# Swap by Swap: A Minibinder for a DUF3368 Domain-Containing Protein

The target is a DUF3368 domain-containing protein from unclassified Candidatus Omnitrophota.

Target sequence: MTSASTIFNGKLVTVDAMIIIKFHALLALDKFIDWAKREIVVEKRIKSEAKYSKAGQIDLASYIENNLIIEEEIEGKEQENLFYHYLTNKSLGVIIYEGEAACLALAISKGYGLACDEKVVRDEFKRKCPGQICTNSWGIVSKARKIGLIGTKAAEGLLEGLHQV

Starting binder sequence: MSAEEMEKAYKEFMPEANRLMKEMREAVEKGDEEAFVSAAKQAVRAKSKVPVEIQLLVKPEFRALIRAWKNR

Computed backbone of the complex, before any changes:
Amino acid sequence: MTSASTIFNGKLVTVDAMIIIKFHALLALDKFIDWAKREIVVEKRIKSEAKYSKAGQIDLASYIENNLIIEEEIEGKEQENLFYHYLTNKSLGVIIYEGEAACLALAISKGYGLACDEKVVRDEFKRKCPGQICTNSWGIVSKARKIGLIGTKAAEGLLEGLHQV
Amino acid sequence: MSAEEMEKAYKEFMPEANRLMKEMREAVEKGDEEAFVSAAKQAVRAKSKVPVEIQLLVKPEFRALIRAWKNR
């Protein structure tokens, strides 16, 4: 039952707010959601973090209501411990904020991939979950081009837009 | 949400948020991890109960406290 034409190849991937904001700013959020075909998971607080881009207000609630994006919430002791560990633990030597900590906690505990534009967050995820999908906005566009979901010229326009945002 | 509902949520939330962030700040000064984590947890839970517009009012200070803790 693999959807060979989807960007995450049938796997669930937690997506950070900045990725959503950047695609919305480029008028490409609907495209990204269509490429992923229900593979996008957002943690509950991402709705409030991804509220605005320079293109206007973002309405993630509508996508969730229409079952185009999956919403999950940090639940239970294991996920809460991971969340607060990343949010508050000094020994990590990295600064990870609330939305990123939620994305990490979900992805690690549920065995999902991670899409995040912060290198320090991706590096930590790769360390904890080698072999899982770990990408950023650039990688998403590049993958969509590679598997034929968008043409080369459209991909170049999006990559140029991502560089500037 | 109406302007009246927003003002009510603000007036109820801000004293609690300010108290919790003061506890976080004091924990940073003392190096008290248990106190910092406890106050941060309460602050996160309190923020989740109010509209995003009110959450945004405390976001910079909350993030600064997280940064101060981790840099201590």

Every structure and every outcome below is computed, not measured, so all statements about binding are predictions.

## Step 1: V to Q at position 52, I to M at position 66

Q: Does the variant with V to Q at position 52 and I to M at position 66 bind the target less well than the parent sequence, meaning the best design so far?

A: Yes, much less well, by prediction, so the starting design remains the parent. Both positions are on the binder's helix 3. In the parent, V52 rests against the target's S48 and K51, and I66 against the target's L87. With both swaps in place, the model finds no reliable placement for the binder, so no new contacts can be read. Q is polar where V is hydrophobic, which may cost packing at position 52, but the two swaps are not separated.

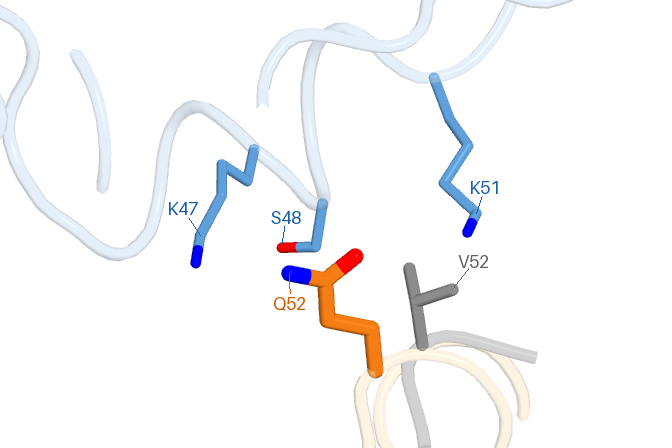
Close-up of V to Q at position 52, with the old side chain in gray, the new one in orange and the target's K47, S48 and K51 in blue. In every panel, a dashed line is a polar contact in that particular model; a bond that most other predictions lack is treated as absent in the text.

## Step 2: K to F at position 41, W to Y at position 69

Q: I only have budget for variants that improve binding. Does K to F at position 41 with W to Y at position 69 qualify?

A: It doesn't; predicted binding goes down by a large margin, and the parent sequence is unchanged. K41, on the binder's helix 2, lies along the target's Y84. W69, on helix 3, hydrogen-bonds to the backbone of the target's T88 and rests against T88 and K90. The model can't place the variant with confidence, so the fate of these contacts is unknown. F removes the positive charge at position 41, a possible reason for the drop, though either swap could be responsible.

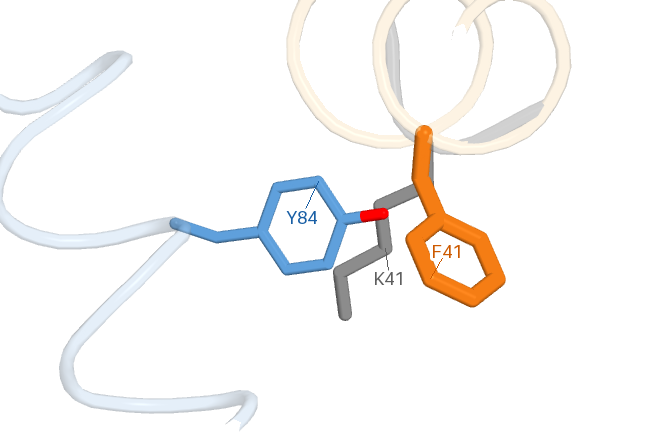
Close-up of K to F at position 41, laid onto the earlier design's pose, with the target's Y84.

## Step 3: F to Y at position 36, R to K at position 67

Q: Suppose F to Y at position 36 and R to K at position 67 were introduced into the binder together. What would happen to its binding?

A: It would probably weaken a great deal, according to the model, and the parent sequence stays as it is. F36, on helix 2, sits against the target's T88. R67, on helix 3, sits against the target's I95 and hydrogen-bonds to Y97. No dependable pose emerges for the variant. Both swaps look mild: Y adds a hydroxyl to the ring, and K keeps R's positive charge. The contacts therefore don't explain so large a fall, or say which swap matters more.

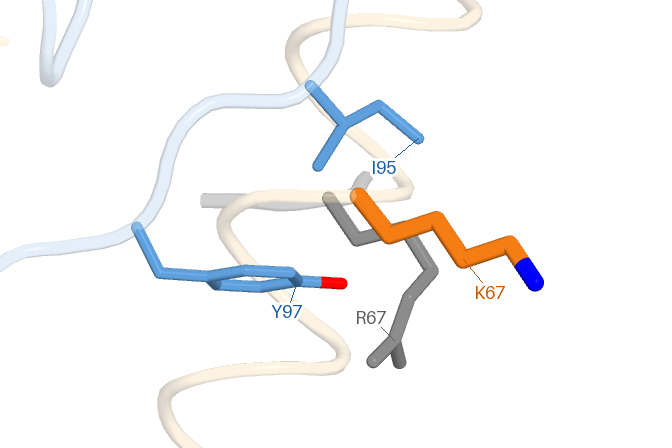
Close-up of R to K at position 67, with the target's I95 and Y97.

## Step 4: K to H at position 59, R to Y at position 63

Q: Can I order K to H at position 59 with R to Y at position 63 without worrying about losing binding?

A: Yes, binding is predicted to improve, and this variant becomes the new parent sequence. Both positions are on helix 3. K59 has no lasting contact with the target, and H59 makes only a fleeting one with the target's E98. Position 63 changes more. R63 rests against the target's Y97; Y63 does too, and also reaches E98, with hydrogen bonds to that residue's side chain and backbone.

Elsewhere, the binder's E53 forms a salt bridge with the target's K51, while R67 loses its hydrogen bond to Y97 and K70 its packing against I95. An aromatic ring with a polar hydroxyl plausibly suits the Y97 and E98 corner, but the swaps came as a pair, so the credit is shared.

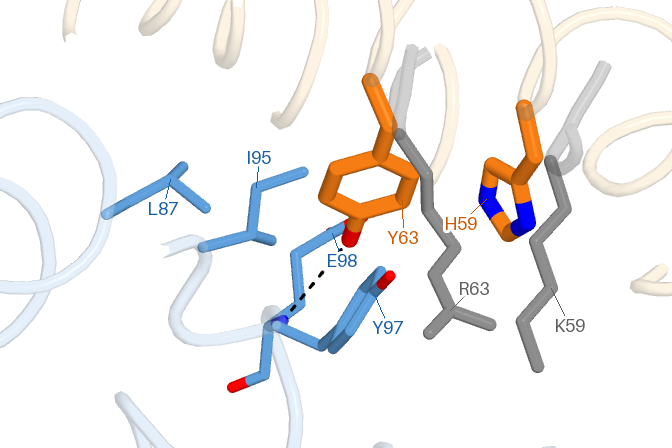
Close-up of R to Y at position 63 and K to H at position 59, with the target's L87, I95, Y97 and E98.

## Step 5: V to I at position 52

Q: Explain whether the variant with V to I at position 52 gains or loses affinity for the target compared with the parent sequence.

A: It gains predicted affinity, and I52 is carried forward in the new parent. In the sequence from the previous step, V52 sits against the target's S48, and I52 keeps that same contact. I is also hydrophobic but slightly larger, so it may fill the space beside S48 a little better. Since this swap was made alone, the predicted gain belongs to it.

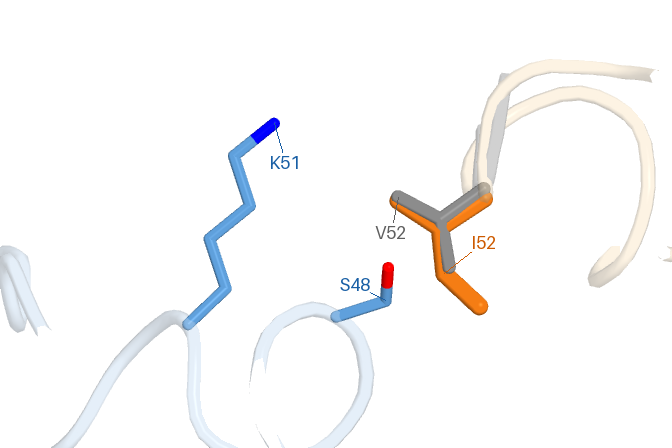
Close-up of V to I at position 52, with the target's S48 and K51.

## Step 6: K to Y at position 47, I to S at position 52

Q: Does the variant with K to Y at position 47 and I to S at position 52 bind the target less well than the parent sequence?

A: Yes, far less well in the prediction, and the parent sequence is kept. K47, on helix 2, forms a salt bridge with the target's E98. Y47 still reaches E98, but through a hydrogen bond and packing. At position 52, I rests against the target's S48, whereas S has only a passing contact with K51.

Some contacts appear nearby: the binder's F62 meets L87, Y63 meets I95, and K70 hydrogen-bonds to the backbone of N89. Y63 no longer packs against E98. The likely cost is a charge pair at one position and a hydrophobic side chain at the other, in unknown proportion.

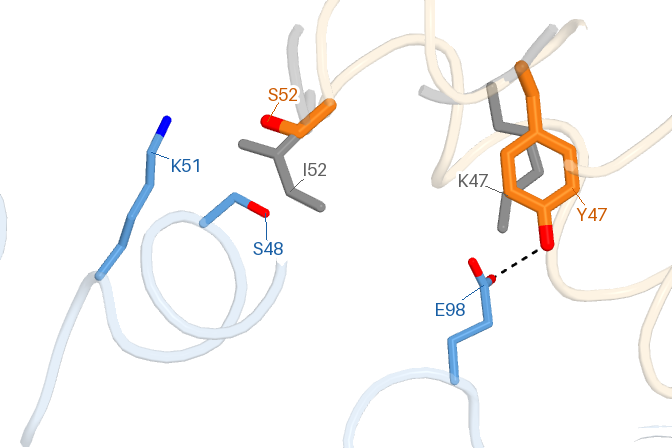
Close-up of K to Y at position 47 and I to S at position 52, with the target's S48, K51 and E98.

## Step 7: I to L at position 66, R to D at position 67

Q: I only have budget for variants that improve binding. Does I to L at position 66 with R to D at position 67 qualify?

A: It doesn't; binding is predicted to fall sharply, and the parent sequence carries on. These neighbors sit on helix 3. L66 stays against the target's L87, just as I66 did, and D67 stays against I95, as R67 did. The binder's K70 even adds a hydrogen bond to the backbone of L87. The contacts alone don't account for the loss. Turning a positive charge negative at position 67 is the more drastic change, and a possible cause, but the swaps weren't tested apart.

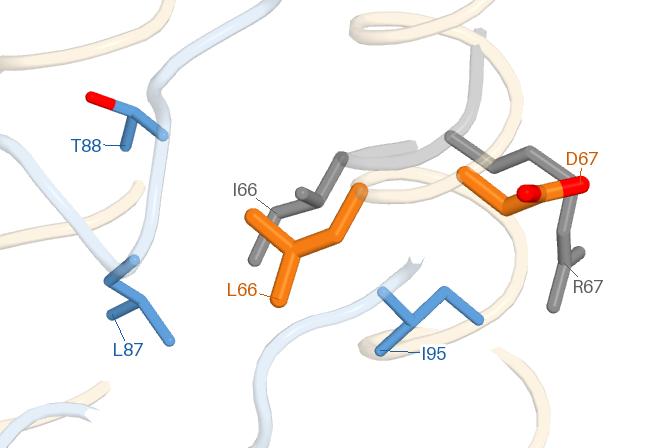
Close-up of I to L at position 66 and R to D at position 67, with the target's L87, T88 and I95.

## Step 8: V to M at position 44, Y to N at position 63

Q: Suppose V to M at position 44 and Y to N at position 63 were introduced into the binder. What would happen to its binding?

A: It would probably weaken severely, so the parent sequence stands. V44, on helix 2, nestles against the target's F83 and Y84. Y63 packs against Y97 and E98 and hydrogen-bonds to both the side chain and backbone of E98. The variant gives no trustworthy pose to compare. N is polar but has no aromatic ring, so lost packing at position 63 is a reasonable suspicion; M at position 44 may contribute as well.

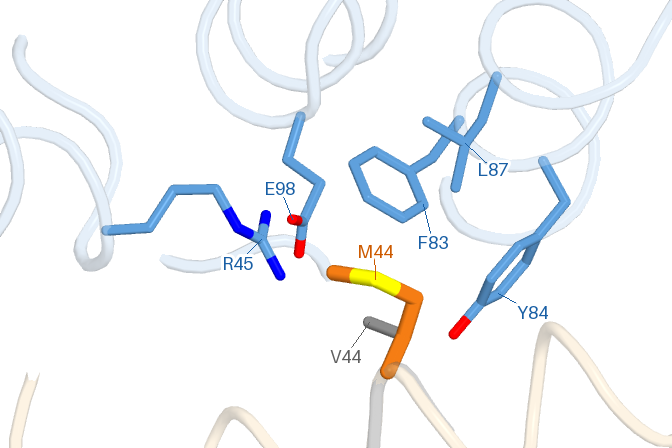
Close-up of V to M at position 44, laid onto the earlier design's pose, with the target's R45, F83, Y84, L87 and E98.

## Step 9: K to W at position 70

Q: Can I order K to W at position 70 without worrying about losing binding?

A: No, binding likely drops, and by a lot; the parent sequence is retained. K70, near the end of helix 3, hydrogen-bonds to the backbone of the target's Y86 and V94 and lies against T88, N89 and V94. Once W replaces it, the model no longer settles on a convincing pose. W is bulky and uncharged, so it probably can't take over the role of a slim, positively charged chain here. This swap stands alone, so the predicted loss is its own.

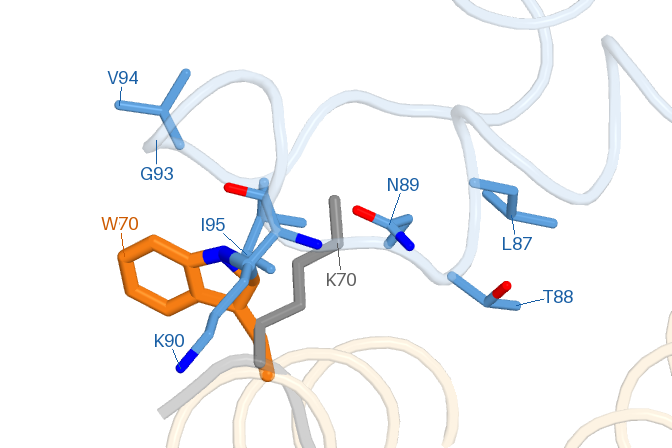
Close-up of K to W at position 70, with the target's L87, T88, N89, K90, G93, V94 and I95.

## Step 10: K to Q at position 41

Q: Explain whether the variant with K to Q at position 41 gains or loses affinity for the target compared with the parent sequence.

A: It loses affinity in the prediction, a plain drop rather than a collapse, and the parent sequence remains. K41 lies along the target's Y84, and so does Q41, so the listed contact doesn't explain the result. What does change is charge: Q is polar but neutral. The lost positive charge may be what costs binding, and with no second swap, the drop can be assigned to this position.

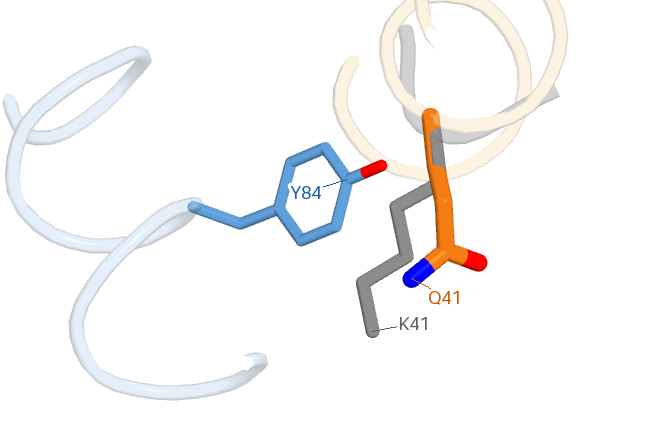
Close-up of K to Q at position 41, with the target's Y84.

## Step 11: K to F at position 41, V to R at position 44

Q: Does the variant with K to F at position 41 and V to R at position 44 bind the target less well than the parent sequence?

A: Yes, much less well, as modelled, and the parent sequence is not replaced. On helix 2, K41 touches the target's Y84, while V44 fits against F83 and Y84. The variant has no pose firm enough to interpret. Together the swaps put a hydrophobic ring where there was a charge, and a charge where there was a small hydrophobic side chain. R44 probably suits the aromatic F83 and Y84 surface poorly, but its share of the loss can't be isolated.

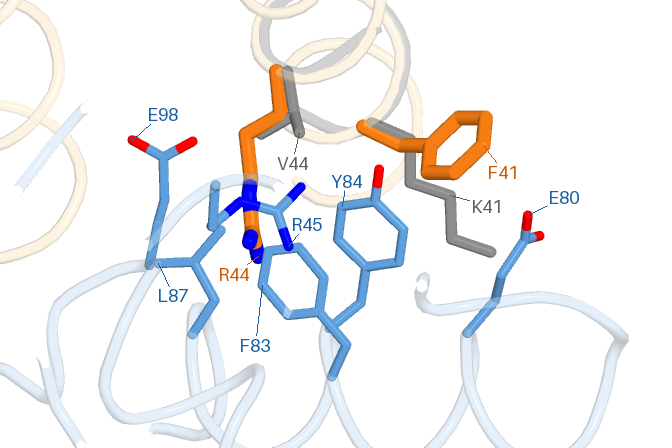
Close-up of V to R at position 44 and K to F at position 41, laid onto the earlier design's pose, with the target's R45, E80, F83, Y84, L87 and E98.

## Step 12: R to D at position 45

Q: I only have budget for variants that improve binding. Does R to D at position 45 qualify?

A: It doesn't; predicted binding is flat, and the parent sequence stays in place. The binder's R45, on helix 2, only grazes the target's E80 and Y84, and D45 has no lasting contact at all. Even a full reversal of charge makes little difference here, which suggests that this side chain contributes little to the predicted interface.

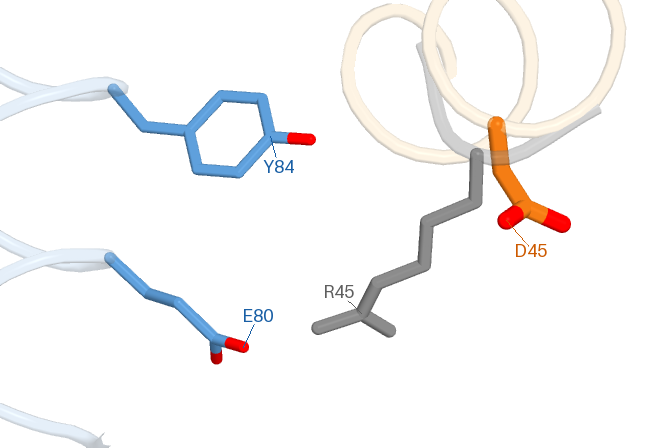
Close-up of R to D at position 45 of the binder, with the target's E80 and Y84.

## Step 13: K to R at position 41, R to I at position 67

Q: Suppose K to R at position 41 and R to I at position 67 were introduced into the binder. What would happen to its binding?

A: It would probably weaken markedly, by prediction, leaving the parent sequence unchanged. R41 still rests against the target's Y84 and adds a hydrogen bond to N81. I67 still rests against I95, as R67 did. On contacts alone, nothing seems to be lost, so they don't explain the fall. R keeps the positive charge at position 41, while I removes it at position 67, which makes position 67 the likelier source, though not a proven one.

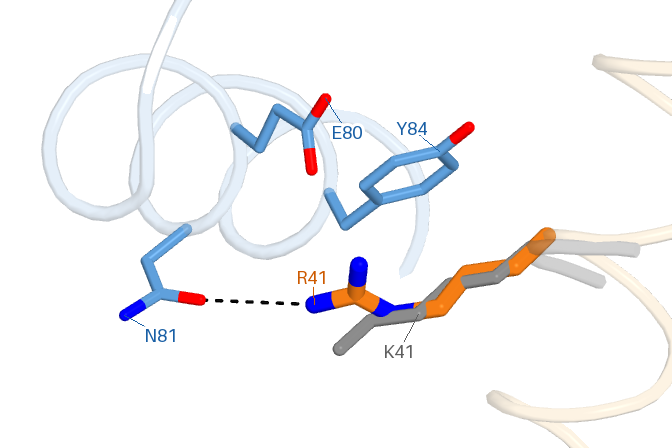
Close-up of K to R at position 41, with the target's E80, N81 and Y84.

## Step 14: Y to T at position 63, W to Y at position 69

Q: Can I order Y to T at position 63 with W to Y at position 69 without worrying about losing binding?

A: No, binding likely drops steeply, and the parent sequence is kept. Y63 packs against the target's Y97 and E98 and hydrogen-bonds to E98 through both its side chain and backbone. W69 hydrogen-bonds to the backbone of T88 and lies against K90. The variant's pose is too uncertain to show what survives. T is small and has no ring, so it probably can't cover the surface that Y63 does. The part played by position 69 stays open.

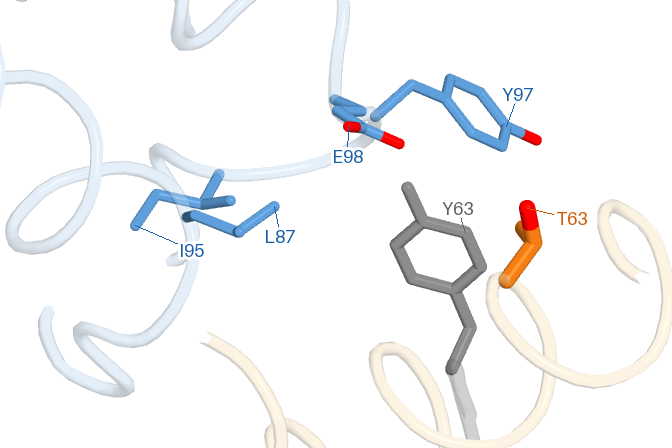
Close-up of Y to T at position 63, with the target's L87, I95, Y97 and E98.

## Step 15: I to E at position 66, N to K at position 71

Q: Explain whether the variant with I to E at position 66 and N to K at position 71 gains or loses affinity for the target compared with the parent sequence.

A: It loses a great deal of predicted affinity, and the parent sequence continues. I66 rests against the target's L87, while N71, farther along helix 3, has only a slight brush with G93. No credible pose is found for the variant. Placing a negative charge against hydrophobic L87 is probably unfavorable, and N71 had little contact to lose, but the pair was only tested together.

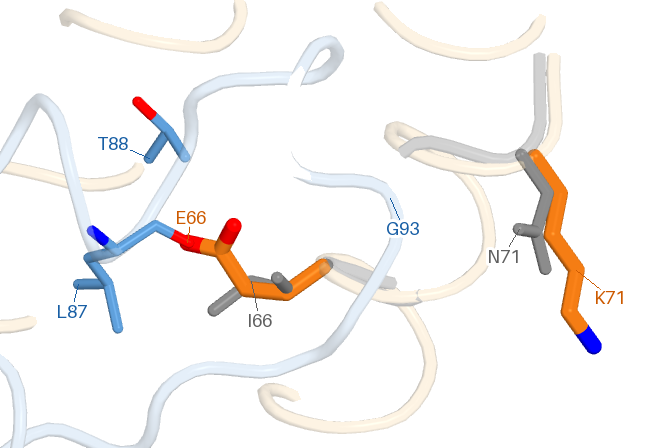
Close-up of I to E at position 66 and N to K at position 71, laid onto the earlier design's pose, with the target's L87, T88 and G93.

## Step 16: I to V at position 52, K to A at position 70

Q: Does the variant with I to V at position 52 and K to A at position 70 bind the target less well than the parent sequence?

A: Yes, far less well, the model predicts, so the parent sequence is untouched. I52 sits against the target's S48. K70 hydrogen-bonds to the backbone of Y86 and V94 and packs against T88, N89 and V94. The variant lacks a dependable pose. V52 was present in an earlier parent that did have one, so K to A looks like the heavier loss: A is too short and nonpolar to replace K's side-chain hydrogen bonds. That remains an inference, since the swaps came together.

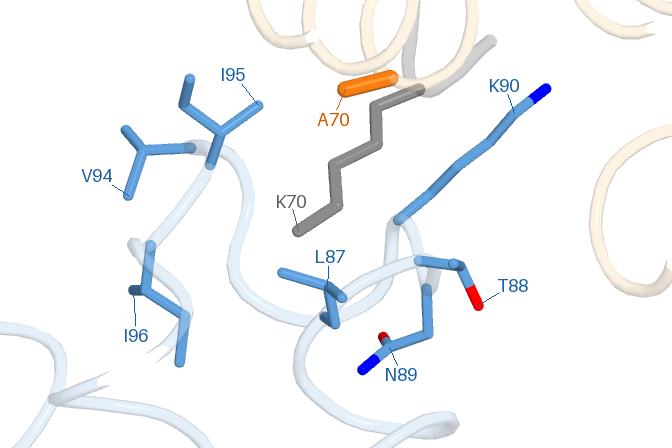
Close-up of K to A at position 70, with the target's L87, T88, N89, K90, V94, I95 and I96.

## Step 17: A to V at position 40, F to Y at position 62

Q: I only have budget for variants that improve binding. Does A to V at position 40 with F to Y at position 62 qualify?

A: It qualifies; predicted binding goes up, and the variant becomes the parent sequence. On helix 2, A40 just grazes the target's T88, whereas V40 packs against Y84, L87 and T88. On helix 3, F62 has faint contact with L87 and E98, whereas Y62 hydrogen-bonds to E98 and rests against it. The neighboring Y63 shifts: it gains packing against I95 but gives up its packing against E98 and its hydrogen bond to that side chain. The larger hydrophobic side chain and the added hydroxyl both plausibly help, but their shares can't be separated.

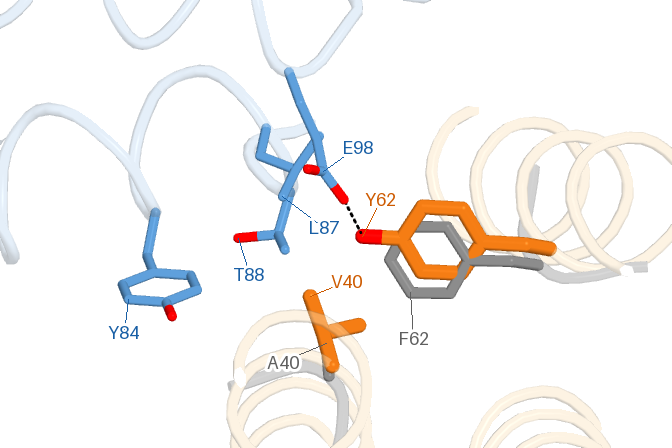
Close-up of A to V at position 40 and F to Y at position 62, with the target's Y84, L87, T88 and E98.

## Step 18: W to R at position 69

Q: Suppose W to R at position 69 were introduced into the binder. What would happen to its binding?

A: Probably little change at all, so the parent sequence stays. Like W69, R69 hydrogen-bonds to the backbone of the target's T88 and lies against K90, and it also packs against T88. Around it, the binder's E33 forms a salt bridge with the target's K90, and K70 gains hydrogen bonds to N89 and the backbone of L92. In exchange, F36 loses its contact with T88, and K70 loses its packing there and its hydrogen bond to the backbone of Y86. The gains and losses may roughly cancel.

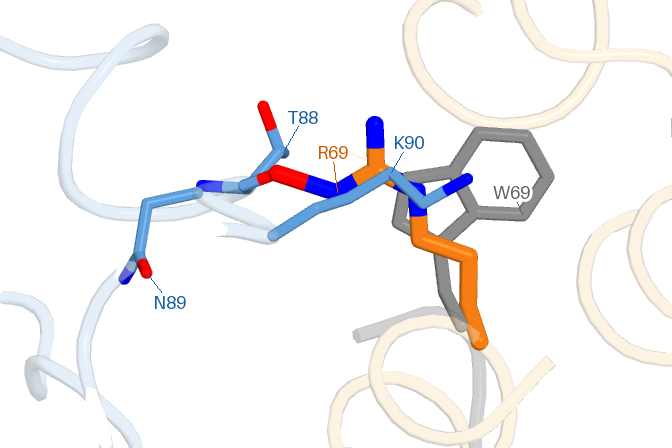
Close-up of W to R at position 69, with the target's T88, N89 and K90.

## The best design

The best design is the parent sequence set at step 17. It differs from the start by V40, I52, H59, Y62 and Y63, and is predicted to bind far better than the starting design.

Best binder sequence: MSAEEMEKAYKEFMPEANRLMKEMREAVEKGDEEAFVSAVKQAVRAKSKVPIEIQLLVHPEYYALIRAWKNR

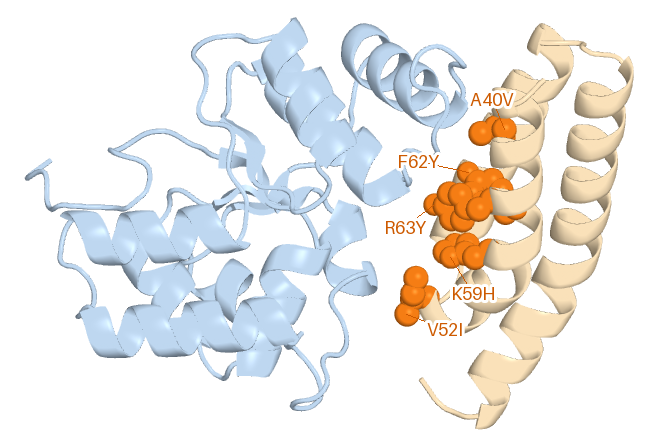
The whole final complex, with the target in pale blue, the binder in pale orange and the side chains that differ from the start as orange spheres.

## What this target wants from a binder

The predictions favor two binder helices with a hydrophobic core and polar or charged contacts around it. On helix 2, V40 and V44 cover the target's Y84, with L87, T88 and F83 close by. Compact hydrophobic side chains look suitable there, though neither position was tested alone. K41 is best kept: losing its charge to Q was costly even as a single swap. K47 pairs with the target's E98, and the one variant that replaced it fell far, alongside a second swap.

On helix 3, position 52 favors a hydrophobic side chain, with I predicted to beat V in a direct test. Both variants with a polar residue there did much worse, each with a partner swap. Position 66 faces L87 and is best left as I; L, M and E all appeared in failing pairs. Y at positions 62 and 63 suits the area around E98, Y97 and I95, and replacing Y63 with N or T coincided with large losses. R67 also looks worth keeping, since K, D and I each appeared in variants that fell sharply, for reasons the contacts leave unclear.

K70 has some of the strongest support. Its long, charged side chain reaches backbone groups on the target, and W alone in its place was predicted to be very damaging. By contrast, binder position 45 tolerates D, and position 69 tolerates R, so these are freer places to make changes. The main things to avoid are charge against the F83, Y84 and L87 surface, loss of the lysines at 41 and 70, and the assumption that keeping a contact keeps the binding: several variants held their listed contacts and were still predicted to bind less well.